The target was the CRISPR type III-B/RAMP module-associated protein Cmr5 from Pseudomonadota.

Target sequence: MATLEQQRAQDAWNKCAHYTKEHVNLAKGLPALIMNSGLMQVLAFCHEKGGANEKVAEDLRTWLSQRFNSVLKDPGFESMMESLMKTQSADYQAITAEAFAWLRWMRQMAAARVN

Starting nanobody, numbered sequentially rather than by an antibody scheme: QVQLVESGGGLVQAGGTLKLSCAASGSVSVSNEAAWYRQAPGKQRELVASIYNDVFIRYADSVKGRFTISKDNAENTLYLRMNSLKPEDTAVYYCKARDSSSPDAYYYWGQGTQVTVSS

The predicted pose of the binder on its target:
């Protein structure tokens, strides 16, 4: 059975297969934005911008939904925002920490896969 | 060239039924992500129903149990069946669908179809 670190790495590797340098640069910037403005505001920002921003955010939401399926059942933007608004503080903190962990792997995997 | 065309709107008495259609063409597809929104006069556009990734269906609380979203991937068409219509359902209804020519999330909107529910 794969460890959580192995699962994060595998997910990032699979999803960055179609990334360009634009996606990589956007993903690299997301941790700082989340730290400054919080997970919900960043997901909303990416959805508003669309394009590569939203593709990276969609990939993140999909991972979070898989990881926290009991509280984040639907990775769609509107459903994810509603779920996060209802989430208890401890769960929200754990979800945010998972977002950082996944984004760290995405940065490493995308650097290895995308020129 | 992309295009989304809504149809099926009109005037209906409270308690009535309407079926809206949204035909997608060009690079726009209803297969991955598609939704119905509505906007009443003086209000912000709001989600009515959505399908995400062919699997996840969501309804606004105000329409649950009365409205049904569906699609036909072969015809590239999104539907909204609206039962037990109320005057507060009066709005312009818009479809939203995703560009299938790119893995990135570019969304397109139709021009809207008016639904008017009289008491």
């Amino acid at each position: 059975m794969a460890t959580l670190e192995q699962q994060r790495a595998q997910d990032a590797w699979n999803k960055c297969a179609h990334y360009t340098k634009e996606h990589v640069n956007l993903a690299k910037g997301l941790p700082a934005l989340i730290m400054n403005s919080g997970l919900m505001q960043v997901l909303a920002f990416c959805h508003e911008k669309g394009g590569a921003n939203e593709k990276v955010a969609e990939d993140l939401r999909t991972w979070l939904s898989q990881r926290f399926n009991s509280v984040l059942k639907d990775p769609g933007f509107e459903s994810m925002m509603e779920s996060l608004m209802k989430t208890q503080s401890a769960d929200y903190q754990a979800i945010t920490a998972e977002a950082f962990a996944w984004l760290r792997w995405m940065r490493q995997m995308a650097a290895a896969r995308v020129n | 060239q992309v295009q989304l065309v809504e149809s099926g709107g009109g005037l209906v008495q409270a308690g009535g039924t309407l079926k809206l259609s949204c035909a997608a063409s060009g690079s726009v597809s209803v297969s991955n992500e598609a939704a119905w929104y509505r906007q009443a006069p003086g209000k912000q556009r709001e989600l009515v129903a959505s399908i995400y990734n062919d699997v996840f269906i969501r309804y606004a609380d105000s329409v649950k149990g009365r409205f049904t979203i569906s699609k036909d991937n072969a015809e590239n068409t999104l539907y909204l069946r609206m039962n037990s219509l109320k005057p507060e359902d009066t709005a312009v209804y818009y479809c939203k669908a995703r560009d299938s020519s790119s893995p990135d999330a570019y969304y397109y909107w139709g021009q809207g179809t008016q639904v008017t529910v009289s008491s």

Every structure and binding outcome described here was predicted by computation, not measured.

Owing to E33→R in CDR1 and P103→Y in CDR3, the predicted complex weakened greatly relative to the starting nanobody, which remained the working design. Binder E33 had sat near the like-charged target E58, and binder P103 had grazed target K55. Arginine might have relieved the repulsion, but the variant could not be placed reliably, and the effects of the two mutations could not be separated.

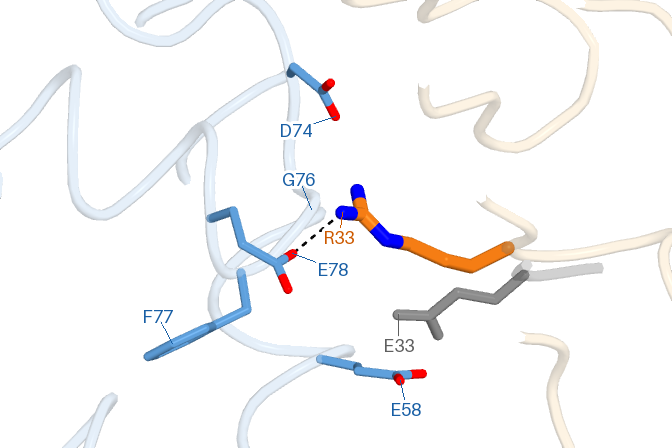
E33→R beside target E58, D74, G76, F77 and E78, with the old side chain in gray, the new one in orange and target residues in blue. Each close-up shows one of several predicted models, with close polar atoms joined by dashes; the description keeps to bonds found in a majority of the models.

With Y52→F in place in CDR2, the binder was predicted to underperform the working design by a wide margin. The tyrosine had hydrogen-bonded to target E58 and rested against target P75 and G76. Phenylalanine retains the ring but lacks the hydroxyl, and no dependable binding mode emerged, suggesting that the hydrogen bond helped anchor the nanobody.

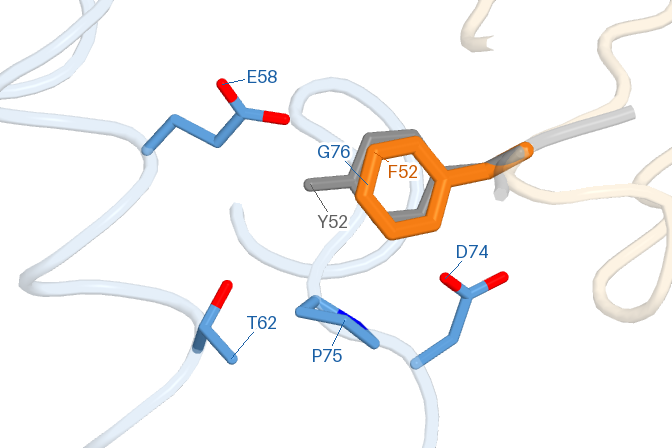
Y52→F with target E58, T62, D74, P75 and G76.

Against the target, D104→H in CDR3 made for an essentially unchanged binder in the prediction, and it was not adopted. Histidine kept the aspartate's packing on target G51 but lost its hydrogen bond to target H23. Neighboring binder residues may have compensated: the P103 backbone bonded to target H23, Y106 met target G50, and Y107 hydrogen-bonded to target E54.

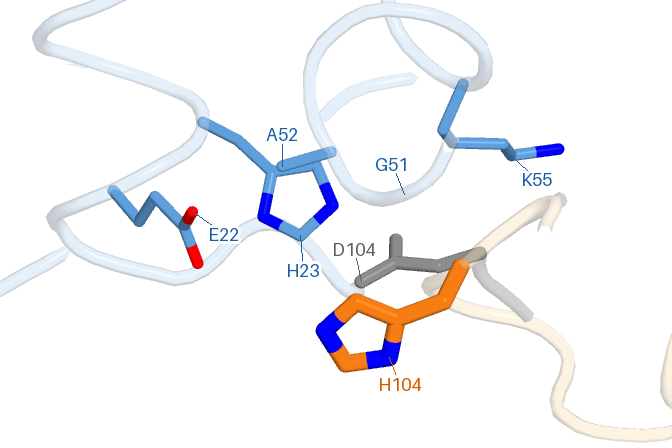
D104→H with target E22, H23, G51, A52 and K55.

The E33→H variant was built from the working design, and it was predicted to be the weaker binder. Histidine removed the negative charge near target E58, yet the variant's position on the target was uncertain. Eliminating that apparent repulsion was evidently not enough to help.

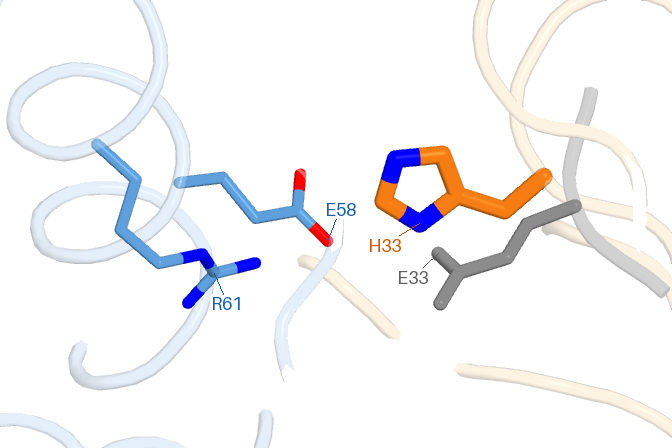
E33→H with target E58 and R61.

Against the target, the F56→R variant performed far worse in modelling than the working design. This CDR2 phenylalanine had lain against target D74 and P75. Although arginine could in principle pair with the aspartate, no reliable complex formed, so the flat ring probably suited this loop better than a flexible, charged chain.

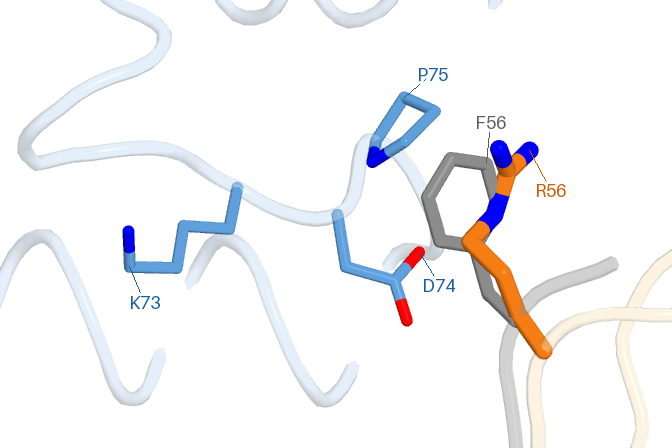
F56→R with target K73, D74 and P75.

After Y106→G in CDR3, the predicted affinity for the target was much lower. The tyrosine had covered target G51, whose lack of a side chain lets a ring approach the backbone closely. The variant had no well-defined placement, plausibly because glycine both removed that packing and loosened CDR3.

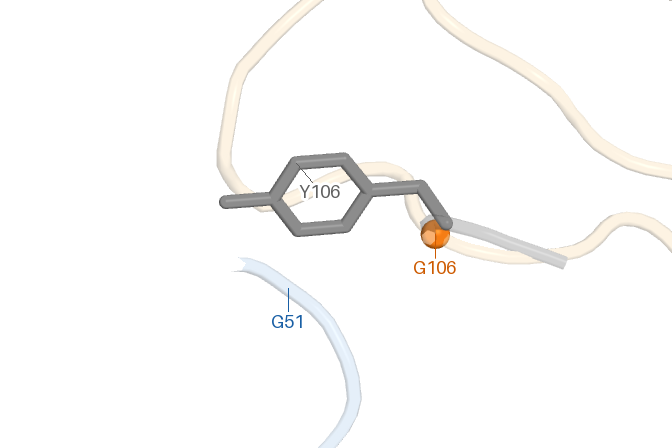
Y106→G near target G51, with the variant laid onto the earlier design's pose.

Owing to A105→V in CDR3, the predicted complex strengthened, and this variant became the working design. Valine preserved the alanine's backbone-to-backbone hydrogen bond with target G51 and its packing on target E54, while also reaching target K55. The larger nonpolar group probably fitted better against the hydrocarbon portions of these helix side chains. Elsewhere, binder R58 gained a hydrogen bond to target S79, and binder K96 lost its hydrogen bond to target H47.

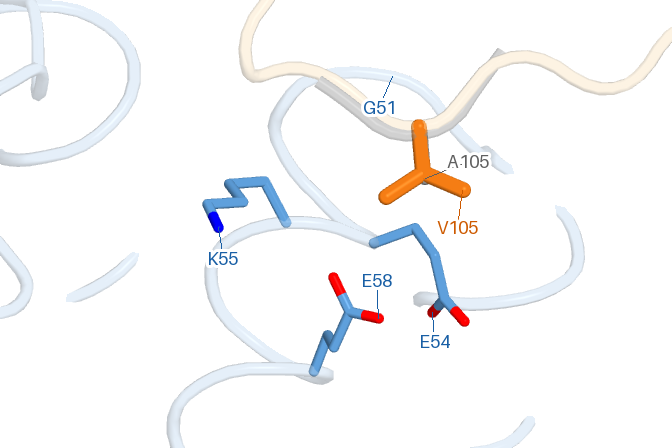
A105→V with target G51, E54, K55 and E58.

With Y52→F and R58→L in place in CDR2, the binder was computed to fall far short of the working design and could not be positioned with confidence. Binder Y52 had hydrogen-bonded to target E58, while binder R58 had touched target E78, hydrogen-bonded to S79 and formed a salt bridge with E82. Neither replacement could supply those polar interactions. Because Y52→F had already been very damaging alone, the cost of R58→L remained unknown.

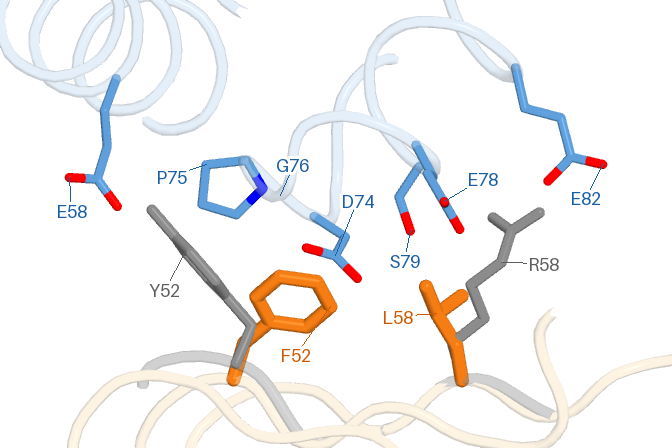
Y52→F and R58→L, laid onto the earlier design's pose, with target E58, D74, P75, G76, E78, S79 and E82.

Against the target, F56→N made for a worse predicted binder. Asparagine still touched target D74 but lost the phenylalanine's contact with target P75. Together with the arginine result, this suggested that the position benefited from an aromatic face against the proline ring.

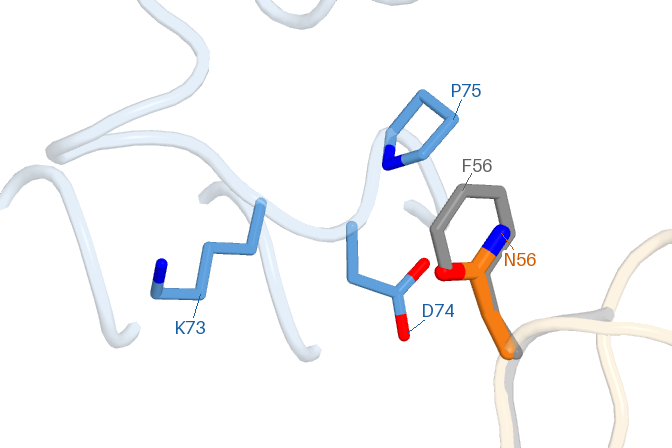
F56→N with target K73, D74 and P75.

The Y107→H variant, built from the working design, was the weaker binder in the prediction. This CDR3 tyrosine had leaned on target H47, which the smaller histidine only brushed. Binder R58 also lost its packing on target E78 and its hydrogen bond to target S79, so the effect may have spread across the interface.

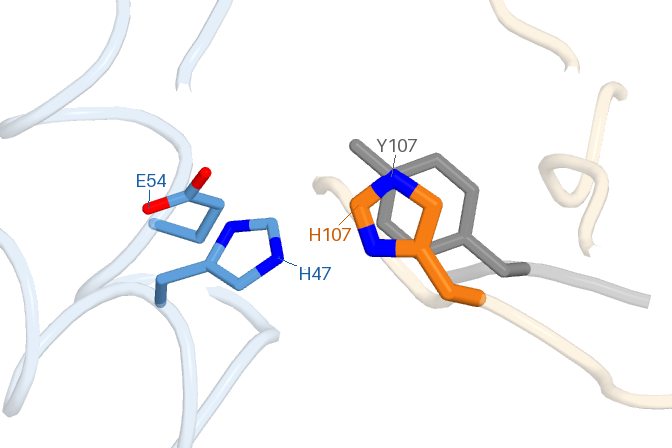
Y107→H with target H47 and E54.

Against the target, the R98→N variant was predicted to perform far worse than the working design. This CDR3 arginine had formed a salt bridge with target E58, which the short, neutral asparagine could not reproduce. No trustworthy complex was obtained, consistent with a central role for that charge pair.

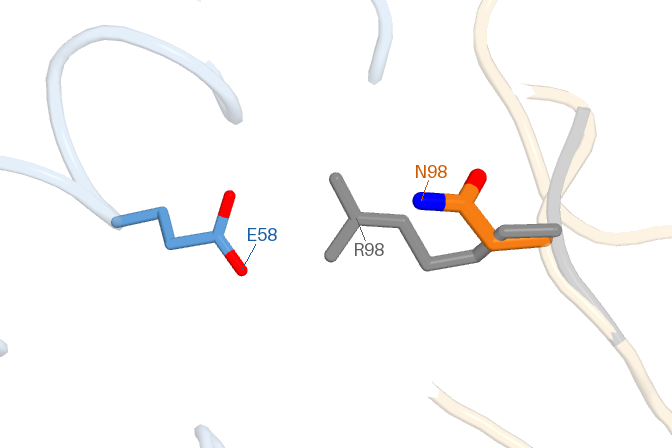
R98→N near target E58, with the variant laid onto the earlier design's pose.

After V55→R in CDR2, the computed affinity for the target was higher, and the mutation joined A105→V in the working design. Neither valine nor arginine touched the target consistently. Binder Y52 lost its packing on target E58, though not its hydrogen bond, and binder R58 lost its hydrogen bond to target S79. The contacts therefore did not explain the gain, although longer-range attraction to the acidic site may have contributed.

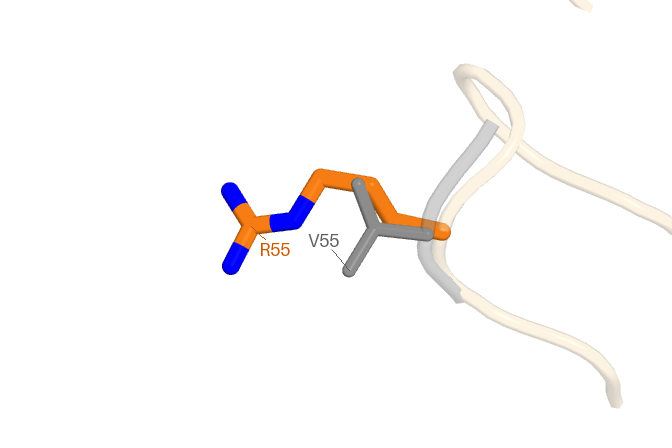
V55→R, with no target residue close enough to be drawn.

Owing to E33→Y, the modelled complex weakened sharply. Tyrosine removed the like-charge pairing with target E58 and made a hydrogen bond to target E78. Both changes looked favorable, so the contacts left this outcome unexplained.

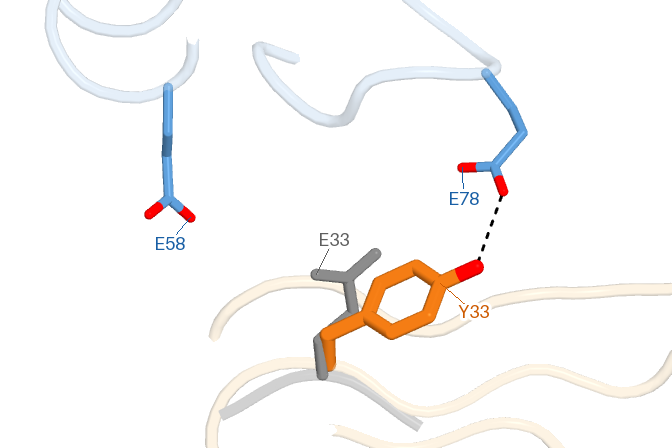
E33→Y with target E58 and E78.

With Y52→N and V105→H in place, the binder was expected to underperform the working design severely, and its placement was unreliable. Asparagine lacked the length and ring with which binder Y52 had engaged target E58, P75 and G76. Histidine added polar bulk where binder V105 had fitted against target E54 and K55. Either mutation, or both, could have been responsible.

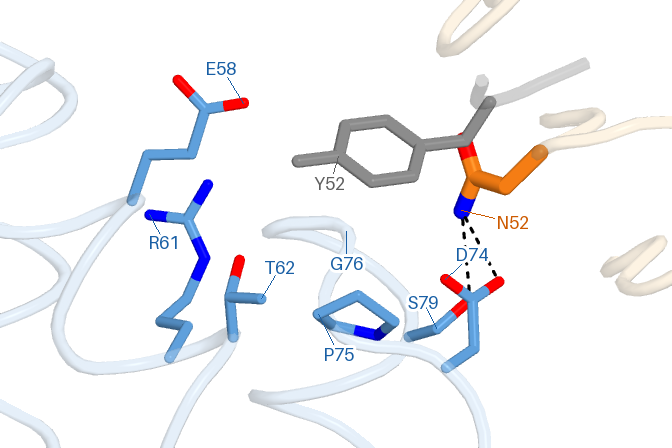
Y52→N with target E58, R61, T62, D74, P75, G76 and S79.

Against the target, Y107→E made for a far worse binder in the prediction, with no settled binding mode. The mutation removed the ring that had contacted target H47 and introduced a negative charge near target E54. Lost packing combined with repulsion could explain why glutamate cost more than histidine had.

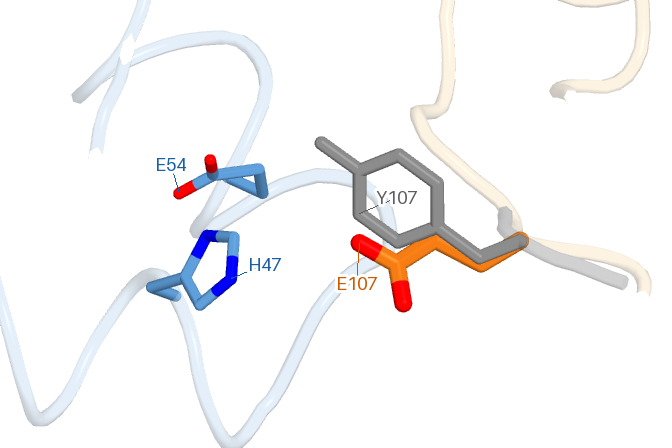
Y107→E with target H47 and E54.

The variant carrying E33→Y and N53→R was built from the working design. It was predicted to be the stronger binder, and both mutations were retained. In CDR2, binder N53 had made no lasting contact, whereas arginine formed a salt bridge with target E58 and a hydrogen bond to target T62. Binder Y33, replacing the glutamate near target E58, only skimmed target E78. Binder R58 regained its hydrogen bond to target S79, although binder Y107 left target H47 and binder R98 came near the like-charged target K55. Since E33→Y alone had been very damaging in the same background, N53→R probably drove the gain, but it was never tested without the tyrosine.

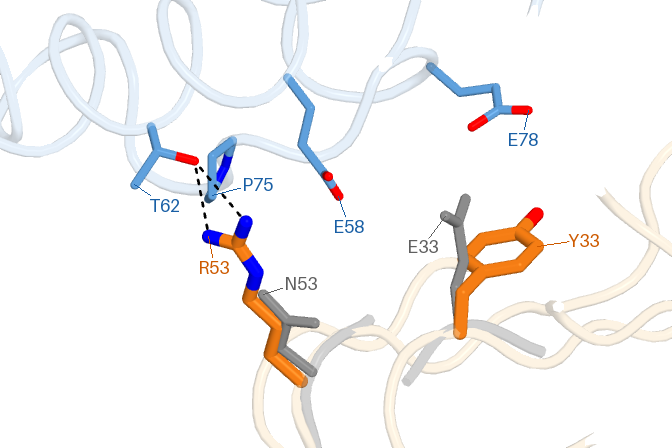
N53→R and E33→Y with target E58, T62, P75 and E78.

This variant, combining E33→Y, N53→R, V55→R and A105→V, was the best design overall. It was predicted to bind far better than the starting nanobody, with a confidently modelled interface.

Final sequence: QVQLVESGGGLVQAGGTLKLSCAASGSVSVSNYAAWYRQAPGKQRELVASIYRDRFIRYADSVKGRFTISKDNAENTLYLRMNSLKPEDTAVYYCKARDSSSPDVYYYWGQGTQVTVSS

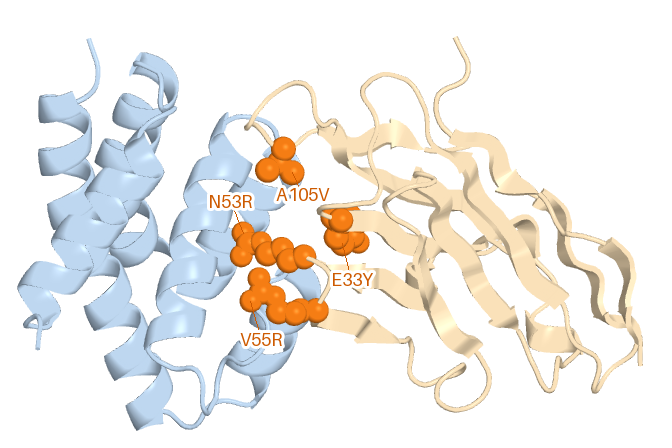
The whole final complex, with the target in pale blue, the binder in pale orange and the side chains that differ from the start as orange spheres.

Overall, the predictions favored a binder that surrounded target E58 with complementary groups: a tyrosine hydroxyl at position 52 and long, positive side chains at 53 and 98. They also favored aromatic rings at binder positions 52 and 56 against the target's D74–G76 loop, and at 106 over target G51. A compact, branched nonpolar residue at 105 suited target E54 and K55 while keeping the backbone bond to G51. Binder Y37 and R58 engaged target E78, S79 and E82, although neither was tested alone. Arginine was preferred to valine at binder position 55 without any steady contact, and position 104 accepted either aspartate or histidine.

The predictions argued against removing the hydroxyl of binder Y52, the charge of R98, or the rings of F56 and Y106. They also disfavored histidine and especially glutamate in place of binder Y107, even though its contact with target H47 was absent from the final model. Replacing binder E33 merely to remove a like-charge pair was not favored either, as a substitution there improved on the working design only in company with N53→R.